Reading a Predicted Interface: A Minibinder on a Sphingobacteriaceae DUF4440 Protein

The target is a DUF4440 domain-containing protein from Sphingobacteriaceae.

Target sequence: MLSFCYSLGNAKIRQETVSDQRDEILSLSEKKWKWMMDRQIDSLHVLFDENIVSRQPEIRMDKAGQLDAIKNGNIRYKHINILETDIQIVDNISTLLTKVEFNFLGRKESEIKYVTEVYKKSSNDWKLILFQISPV
Starting minibinder sequence: SERSARVYRPSAGFYRRSAEQFAEALRELTSTPSFDDRDKRSLVALLAAFLRRAERAARRRRR

Predicted complex (target, then binder):
């Protein structure tokens, strides 16, 4: 609520707004992984920008390709464990870098990868535009 | 039970590898209709920030 304590709160409001954006991106990424594990295509469809680029590891997919891979079970995440995290925001673009341990359905060995997620904020919503998995 | 969250500050290798992959993807991102010229400048600034964080992480080596 911007209507109270303006003389005191302006600097704090700006700091909390930046912190709020970082928390928002972290929460959104956690939801994305849960939606991918649970194969919730409608939620992923809303999150993905129409021009999303997905790079995994050697396969480039557009929005339909990434959604189909999850929908058809070509990619089945069983567990996701976030080991390292960094968020940077410039204007309406944010980058979330993570080191992630993956467990896939039907495999015993985990894999560790770097994941890059780029989001663009339009109006009040962040949309995922890059989803990239890279070897460590 | 403990907060056993392996909350590591990311290593220099993490940032360098991520910057390399981000730079490769940048060509595709800069040609997508979703990004205007200001967005493209923000992407370049983000790449530069990765490299600065890689340098800072490298300086944090153990004694």
């Amino acid at each position: 609520m911007l209507s109270f304590c303006y003389s005191l709160g302006n600097a704090k409001i700006r700091q909390e707004t930046v912190s709020d954006q970082r928390d928002e991106i972290l929460s959104l990424s956690e939801k994305k992984w849960k939606w991918m594990m649970d194969r919730q295509i409608d939620s992923l469809h809303v999150l993905f920008d129409e021009n999303i680029v997905s790079r995994q590891p050697e396969i480039r997919m557009d929005k339909a390709g990434q959604l189909d891979a999850i929908k058809n079970g070509n990619i089945r995440y069983k567990h996701i464990n976030i080991l390292e995290t960094d968020i940077q925001i410039v204007d309406n673009i944010s980058t979330l870098l993570t080191k992630v341990e993956f467990n896939f359905l039907g495999r015993k060995e985990s894999e560790i990868k770097y994941v890059t997620e780029v989001y663009k904020k339009s109006s009040n919503d962040w949309k995922l535009i890059l989803f990239q998995i890279s070897p460590v | 039970s403990e907060r056993s969250a392996r909350v590591y500050r990311p290593s220099a290798g993490f940032y360098r590898r991520s910057a390399e992959q981000f730079a490769e993807a940048l060509r595709e991102l800069t040609s997508t209709p979703s990004f205007d010229d200001r967005d493209k400048r923000s992407l370049v600034a983000l790449l530069a920030a990765f490299l600065r964080r890689a340098e800072r992480a490298a300086r944090r080596r153990r004694r």

Every structure here is modelled, and each verdict comes from computed interface scores, not from a measured affinity.

What is the expected affinity change for the mutant that carries both Arg17 to Lys and Phe35 to Lys? A decrease, relative to the starting design, which serves as the first parent sequence and stays in that role. Arg17, on the binder's first helix, packs on the target's Tyr114 and Val136, and its side chain hydrogen-bonds to the backbone of Val136. Lys17 keeps only Tyr114. Phe35, in the loop between the helices, packs on the target's Ile93, Lys120 and Ile129, while Lys35 holds no steady contact. A likely problem is that Lys35 puts a positive charge where the target already has Lys120, but the two mutations come together and their costs can't be separated.

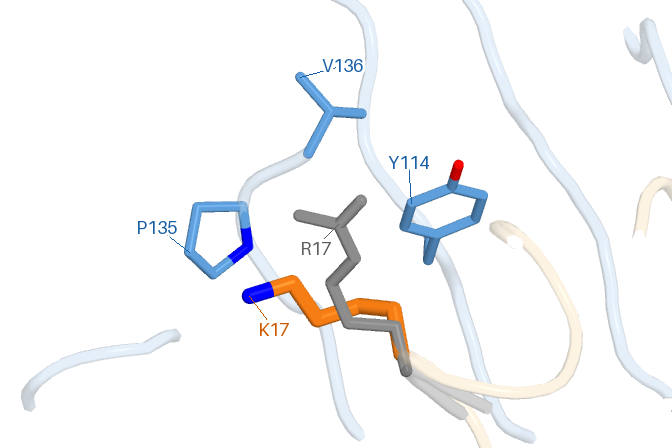
Close-up of Arg17 to Lys, with the old side chain in gray, the new one in orange and the target's Tyr114, Pro135 and Val136 in blue. These views use one predicted model apiece and draw its polar contacts as dashes; a bond that most other predictions lack is treated as absent in the text.

How does binding shift, if at all, when Phe35 to Leu is paired with Asp39 to Trp? It is predicted to shift sharply downward, so the parent sequence is unchanged. Asp39 sits on the second helix, where it packs on the target's Ile93 and Lys120 and forms a salt bridge with Lys120. In the mutant, neither Leu35 nor Trp39 is placed with any confidence, so their contacts can't be read. One plain loss is that Trp has no negative charge to offer Lys120. How much Leu35 adds to the damage is unclear.

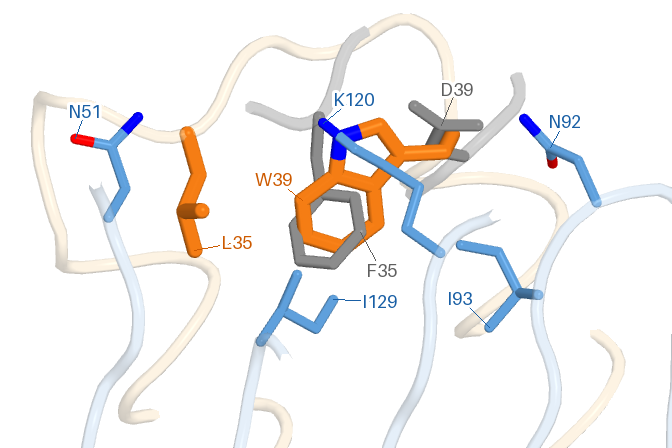
Close-up of Asp39 to Trp and Phe35 to Leu, with the target's Asn51, Asn92, Ile93, Lys120 and Ile129.

Would Phe35 to Tyr, on its own, be a gain or a loss for binding to the target? A gain, by prediction, and Tyr35 joins the parent sequence. Tyr35 still packs on the target's Lys120 and Ile129, though it lets go of Ile93. Nearby, the binder's Ser34 loses its hydrogen bond to Asp49 and a backbone hydrogen bond to Lys120, while Tyr8, Pro10 and Glu28 pick up packing on Leu83, Glu84 and Val53. Tyr keeps the aromatic ring and adds a polar hydroxyl, which may suit a site that mixes greasy residues with a lysine. The contact changes run both ways and don't settle the matter.

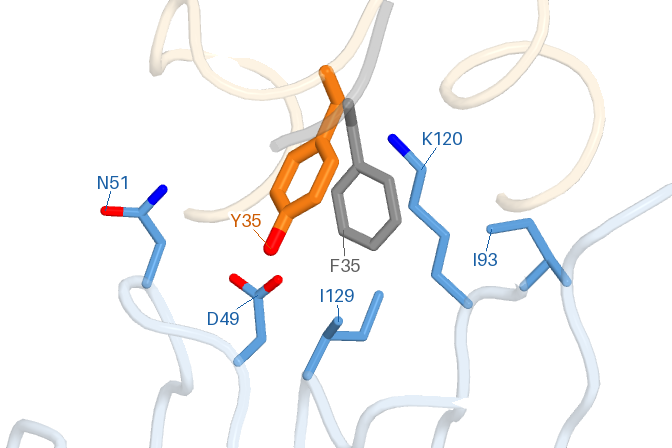
Close-up of Phe35 to Tyr, with the target's Asp49, Asn51, Ile93, Lys120 and Ile129.

What is the expected affinity change for the mutant with Gln21 to Ala and Leu46 to Gln? None to speak of, and the parent sequence stands. Gln21, on the first helix, makes a backbone hydrogen bond to the target's Gln132 and packs on Ser134. Ala21 keeps the first and drops the second. Leu46, on the second helix, packs on Gln88, Ile89, Val90, Ile93 and Thr95. Gln46 gives up Ile89 but hydrogen-bonds to the backbone of Gln88 and Ile93, and to Thr95. Those new polar contacts may offset the loss of a greasy side chain.

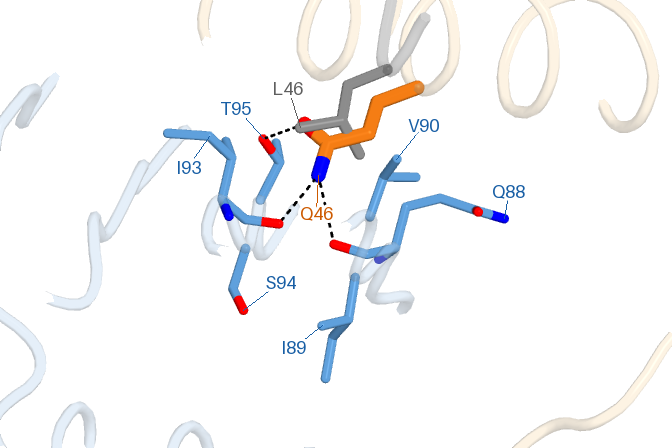
Close-up of Leu46 to Gln, with the target's Gln88, Ile89, Val90, Ile93, Ser94 and Thr95.

Does binding shift with Arg6 to Ala? The model says it doesn't, and Arg6 remains in the parent sequence. This residue lies in the loop before the first helix and has no steady contact with the target, either as Arg or as Ala. Elsewhere, Tyr8 loses its packing on the target's Leu83 and Glu84, and Thr32 gains some on Asn51. A side chain that touches nothing has little to lose, which fits the flat result.

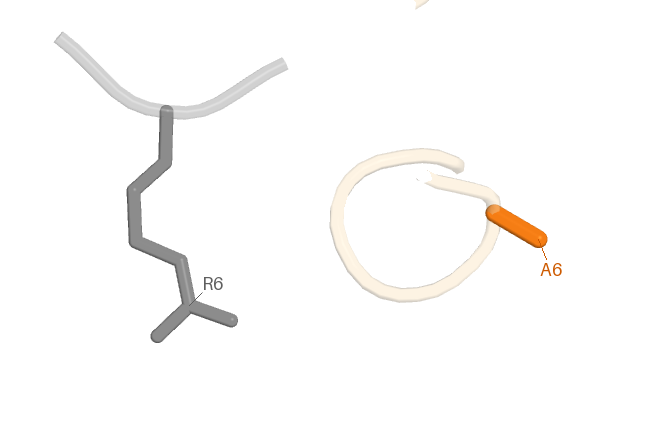
Close-up of Arg6 to Ala, with the old binder laid onto the new pose and no target residue close enough to be drawn.

Would Gln21 to Asn together with Ala25 to Ile be a gain or a loss? A loss, according to the prediction, so neither is kept. Asn21 packs on the target's Gln132, but the backbone hydrogen bond to that residue is gone, as is the packing on Ser134. One helical turn along, Ala25 packs on Leu130, and Ile25 does so too while also reaching Arg55. The extra bulk at 25 therefore brings more contact without a better result. The missing backbone hydrogen bond may be part of the cost, though the pair can't be split.

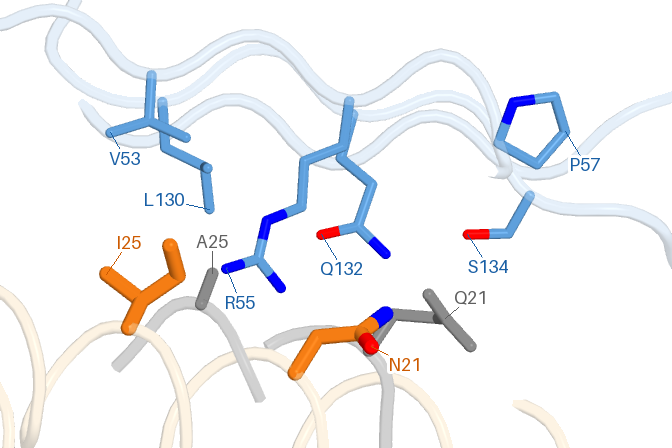
Close-up of Gln21 to Asn and Ala25 to Ile, with the target's Val53, Arg55, Pro57, Leu130, Gln132 and Ser134.

What is the expected affinity change for the mutant with Glu24 to Arg and Ala49 to Ile? An increase, and both mutations enter the parent sequence beside Tyr35. It's a surprising one: Glu24, on the first helix, forms a salt bridge with the target's Arg55, and Arg24 replaces that with a glancing touch on Gln132. On the second helix, Ile49 packs on Gln88 just as Ala49 does, and its larger greasy surface may help. The binder's Ser11 also gains hydrogen bonds to Glu84, from its backbone and its side chain. The contacts don't show why losing the salt bridge is tolerated.

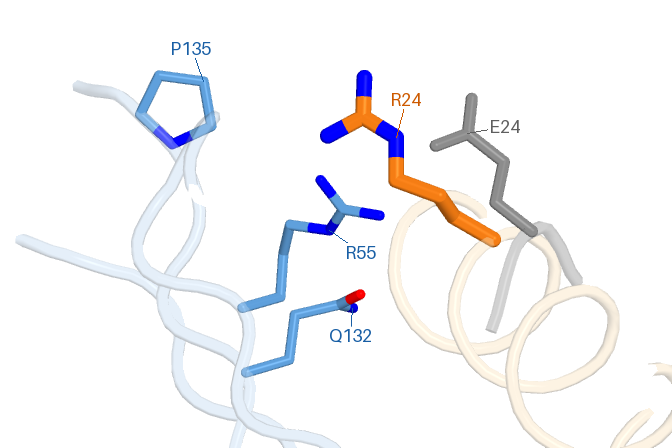
Close-up of Glu24 to Arg, with the target's Arg55, Gln132 and Pro135.

How does binding change with Asp39 to Glu? It is predicted to drop a long way, and Asp39 stays. Glu39 keeps the salt bridge with the target's Lys120 and adds a hydrogen bond to Asn92, but it no longer packs on Ile93. Leu29, on the first helix, also loses Ile129. Since the charge is the same, the extra length of Glu is the obvious suspect: it may fit less neatly here.

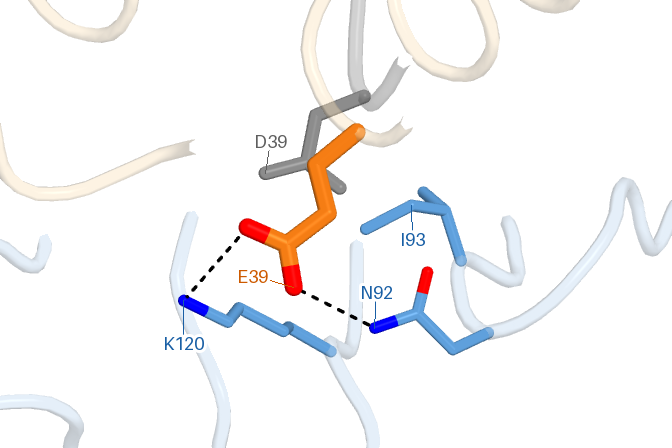
Close-up of Asp39 to Glu, with the target's Asn92, Ile93 and Lys120.

Would Val7 to Ser be a gain or a loss for this binder? A large loss, by prediction, so the parent sequence keeps Val7. That looks out of proportion, because Val7, in the loop before the first helix, only grazes the target's Arg22, and Ser7 has no steady contact at all. The bigger changes are next door: Ser11 loses its hydrogen bonds to Glu84, and Phe14 no longer packs on Asp86. Those indirect losses may account for the drop better than the mutated side chain does.

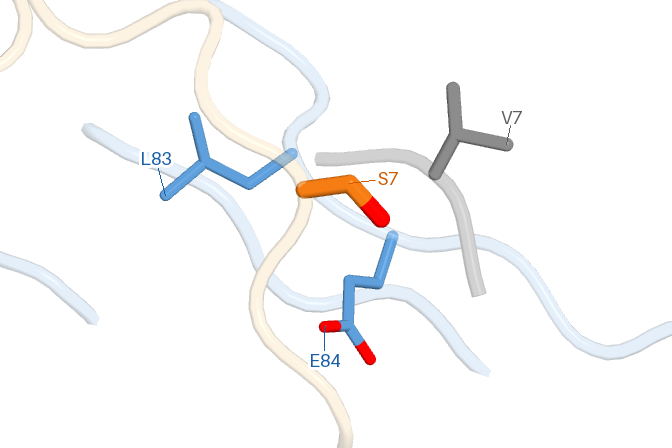
Close-up of Val7 to Ser, with the old binder laid onto the new pose and the target's Leu83 and Glu84.

What is the expected affinity change for Ser11 to Thr combined with Leu46 to Tyr? A steep decrease, and the parent sequence is untouched. Thr11 keeps both hydrogen bonds to the target's Glu84, so nothing is visibly lost there. Tyr46 still packs on Val90 and Ile93 but gives up Gln88 and Ile89. Around it, Leu29 loses Val118 and Ile129, and Ser42 loses Val90. Tyr is bulkier and more polar than Leu, which may suit this greasy patch poorly, although Thr11 can't be fully cleared.

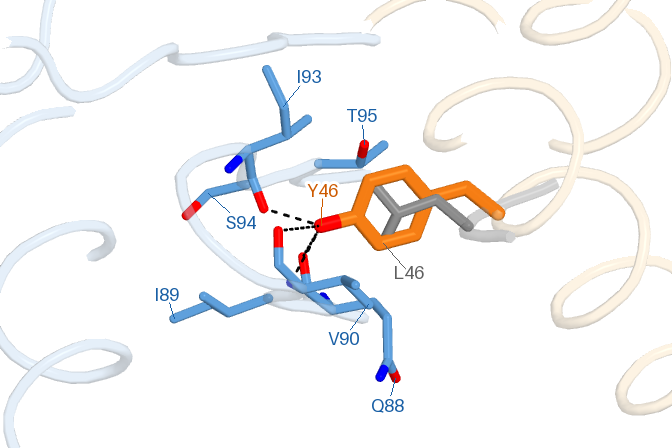
Close-up of Leu46 to Tyr, with the target's Gln88, Ile89, Val90, Ile93, Ser94 and Thr95.

Would you expect binding to shift with Tyr8 to Trp plus Gln21 to Gly? The prediction is a shift upward, and the parent sequence takes on both. Tyr8, in the loop before the first helix, barely meets the target's Thr85, whereas Trp8 packs on Arg22. Gly21 loses the packing on Ser134 but keeps the backbone hydrogen bond to Gln132, which needs no side chain. A large aromatic surface beside an arginine is usually a comfortable match, so Trp8 may contribute, but the two mutations aren't tested apart.

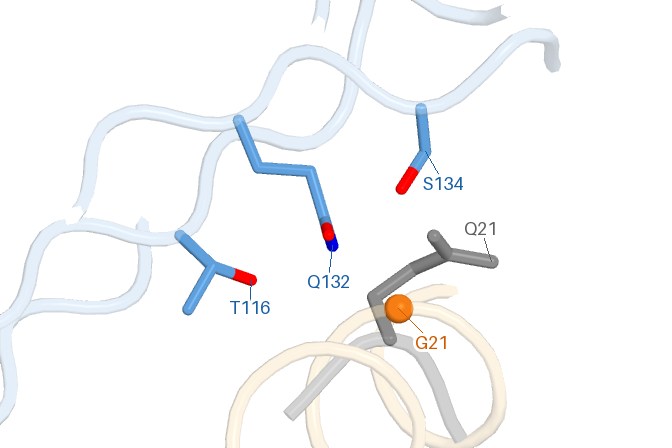
Close-up of Gln21 to Gly, with the target's Thr116, Gln132 and Ser134.

Would Ser4 to Asp with Val7 to Ser be a gain or a loss? Neither one, as modelled, so the parent sequence carries on as before. Residue 4, near the start of the binder, has no steady contact as Ser or as Asp. Val7 now only brushes the target's Thr85, and Ser7 gives up even that. Arg53, on the second helix, gains packing on Asp86. This time Ser11 keeps its hydrogen bonds to Glu84, which may be why Ser7 does less harm than it did before Trp8 and Gly21 arrived.

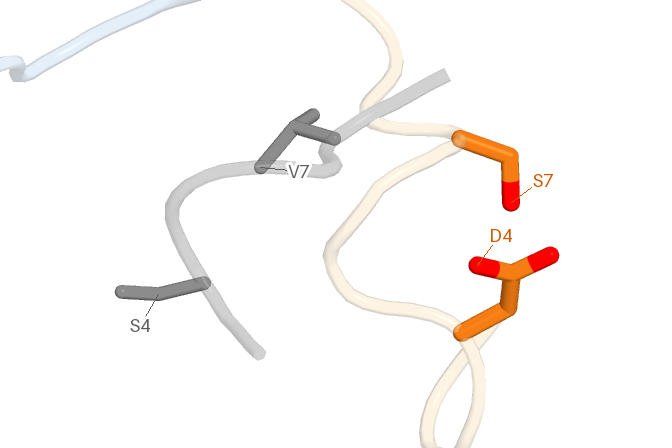
Close-up of Val7 to Ser and Ser4 to Asp, with the old binder laid onto the new pose and no target residue close enough to be drawn.

What is the expected affinity change for the mutant with Asp39 to Glu and Leu46 to Ser? A large decrease, leaving the parent sequence in place. Glu39 holds on to everything Asp39 has here: packing on the target's Ile93 and Lys120, and the salt bridge with Lys120. Ser46 is the visible change. Leu46 packs on Gln88, Ile89, Val90, Ile93 and Thr95, while Ser46 merely skims Gln88, Val90 and Thr95. Phe50 gains contacts nearby, yet they don't make up the difference. Ser is probably too small and polar to fill Leu's place, though Glu39 may share the blame.

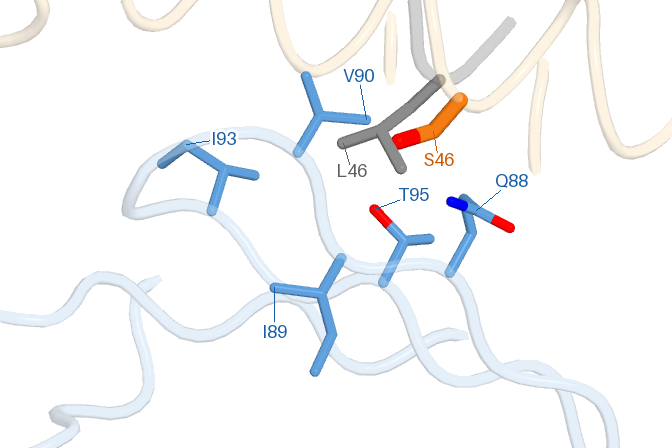
Close-up of Leu46 to Ser, with the target's Gln88, Ile89, Val90, Ile93 and Thr95.

And how does binding shift with Val7 to Ser alone, now that Trp8 and Gly21 are in place? It isn't predicted to shift, and Val7 stays. Val7 lightly touches the target's Thr85, and Ser7 lightly touches Thr85 and Glu84. Arg53 again gains packing on Asp86. With so little contact on either side of the swap, a flat result is reasonable. The same mutation looks very costly in the earlier parent sequence, so its effect depends on the surrounding residues.

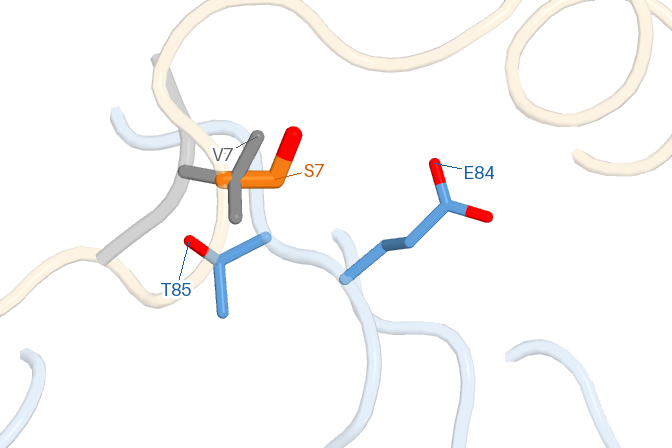
Close-up of Val7 to Ser, with the target's Glu84 and Thr85.

Would Ala25 to Gly be a gain or a loss for binding to the target? A heavy loss, the model suggests, so Ala25 is retained. Ala25 faces the target from the first helix and packs on Leu130, which Gly25 scarcely reaches. Trp8 gains a side-chain hydrogen bond to the backbone of Leu83 and packing on Glu84, but Ser11 loses its hydrogen bonds to Glu84. Removing one small methyl group takes away the greasy contact with Leu130, and that may matter in a spot this close to the target.

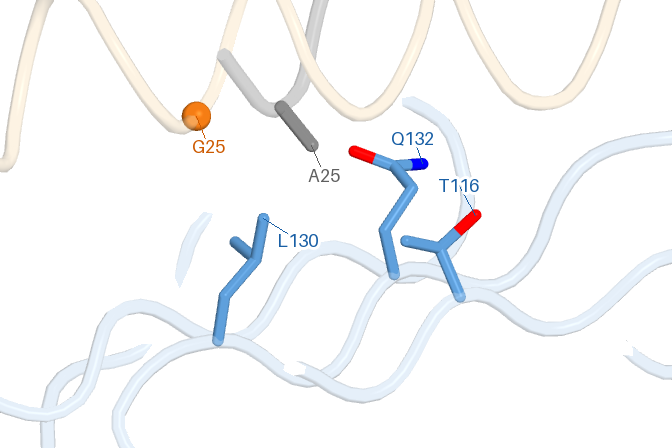
Close-up of Ala25 to Gly, with the target's Thr116, Leu130 and Gln132.

What is the expected affinity change when Arg6 to Ala is combined with Asp39 to Glu? A marked decrease, so the parent sequence keeps Arg6 and Asp39. Residue 6 again has no steady contact before or after. Glu39 keeps its packing and salt bridge with the target's Lys120 but loses Ile93. Ser11 also loses its side-chain hydrogen bond to Glu84, and Glu28 its packing on Leu130. The longer acid is the likelier source of trouble, since Arg6 to Ala alone looks harmless in an earlier parent sequence.

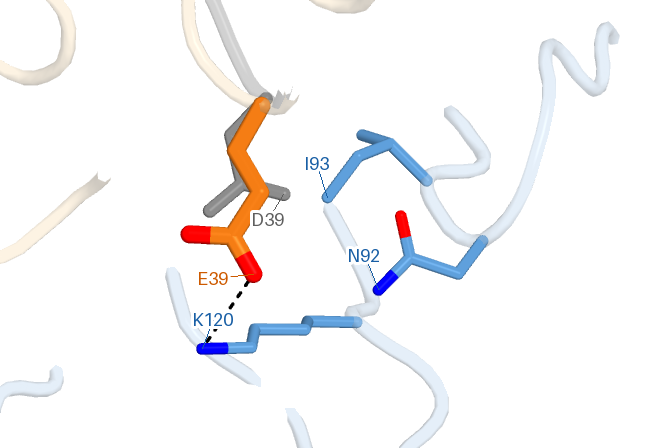
Close-up of Asp39 to Glu, with the target's Asn92, Ile93 and Lys120.

Does binding move with Phe22 to Leu and Asp39 to Glu together? Not noticeably, by prediction, and the parent sequence is kept. Phe22, on the first helix, packs on the target's Thr95 and Leu97. Leu22 keeps Leu97 and loses Thr95, staying greasy but smaller. Glu39 retains Ile93, Lys120 and the salt bridge. That preserved set of contacts fits a flat result, but Glu39 also keeps them in the poor pairing with Ser46, so the contacts alone don't explain when Glu39 is tolerated.

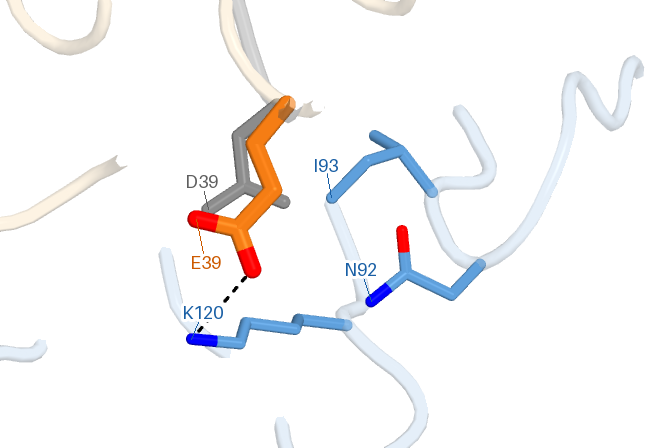
Close-up of Asp39 to Glu, with the target's Asn92, Ile93 and Lys120.

Would Arg24 to Glu with Arg38 to Tyr be a gain or a loss? A loss, as predicted, and both arginines stay. In this parent sequence Arg24 forms a salt bridge with the target's Glu58 while packing on Arg55, despite the like charge. Glu24 trades this for a salt bridge with Arg55. On the second helix, Arg38 forms a salt bridge with Asp91, and Tyr38 replaces it with a hydrogen bond and packing. Tyr can't supply the positive charge that Asp91 favors, which may cost something, but the pair doesn't show which mutation matters more.

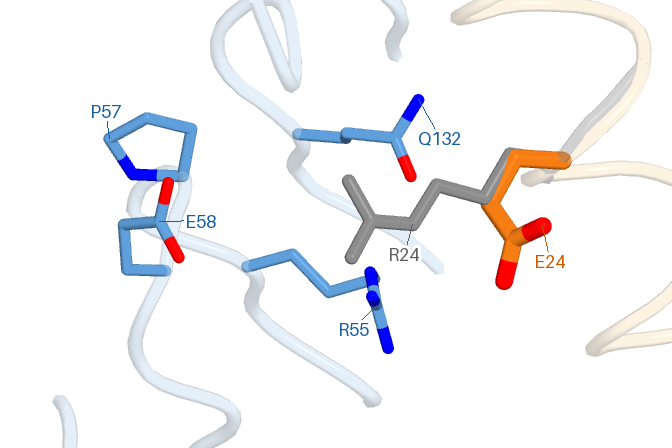
Close-up of Arg24 to Glu, with the target's Arg55, Pro57, Glu58 and Gln132.

That leaves the parent sequence as the overall best, predicted to bind far better than the starting design. It carries five mutations: Tyr8 to Trp, Gln21 to Gly, Glu24 to Arg, Phe35 to Tyr and Ala49 to Ile.

Best design sequence: SERSARVWRPSAGFYRRSAEGFARALRELTSTPSYDDRDKRSLVALLAIFLRRAERAARRRRR

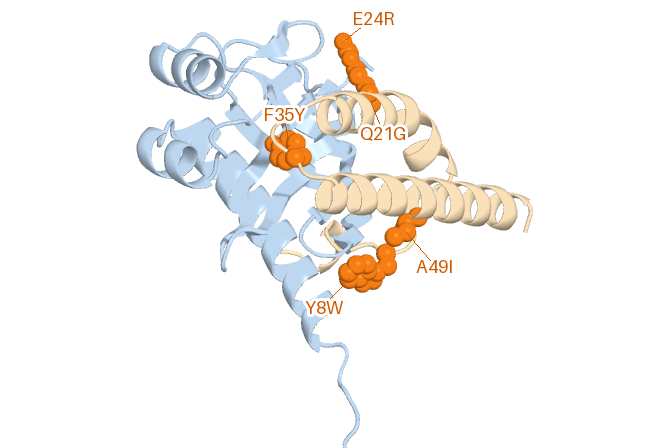
The whole final complex, with the target in pale blue, the binder in pale orange and the side chains that differ from the start as orange spheres.

So what does this target want from a binder? The predictions favor a greasy side chain at position 46, against the target's Gln88, Ile89, Val90, Ile93 and Thr95. Leu fits, Gln is tolerated alongside Ala21, and the mutants with Tyr or Ser fare badly, though each has a partner mutation. Position 25 wants something small but not bare: Ala packs on Leu130, Gly alone is very costly, and Ile comes out worse in a pair.

Position 35 favors an aromatic residue beside Lys120 and Ile129, with Tyr ahead of Phe. Lys and Leu both appear in losing pairs. Position 39 wants a negative charge for Lys120, and Asp is the safer choice, since Glu is harmful alone and in two pairs but neutral in a third. At position 38, a positive charge facing Asp91 looks sensible, on thinner evidence.

At position 21, the backbone hydrogen bond to Gln132 seems to matter more than the side chain: Ala and Gly keep it and hold up, while Asn loses it and does worse, always in company. Trp8 against Arg22, Arg24 near Glu58 and Ile49 on Gln88 all belong to improved designs, but each arrives in a pair, so their individual worth is open. Arg6 makes no steady contact and offers little to work with. Position 7 also touches the target only lightly, but its effect changes with its neighbors, so it is best retested whenever they change.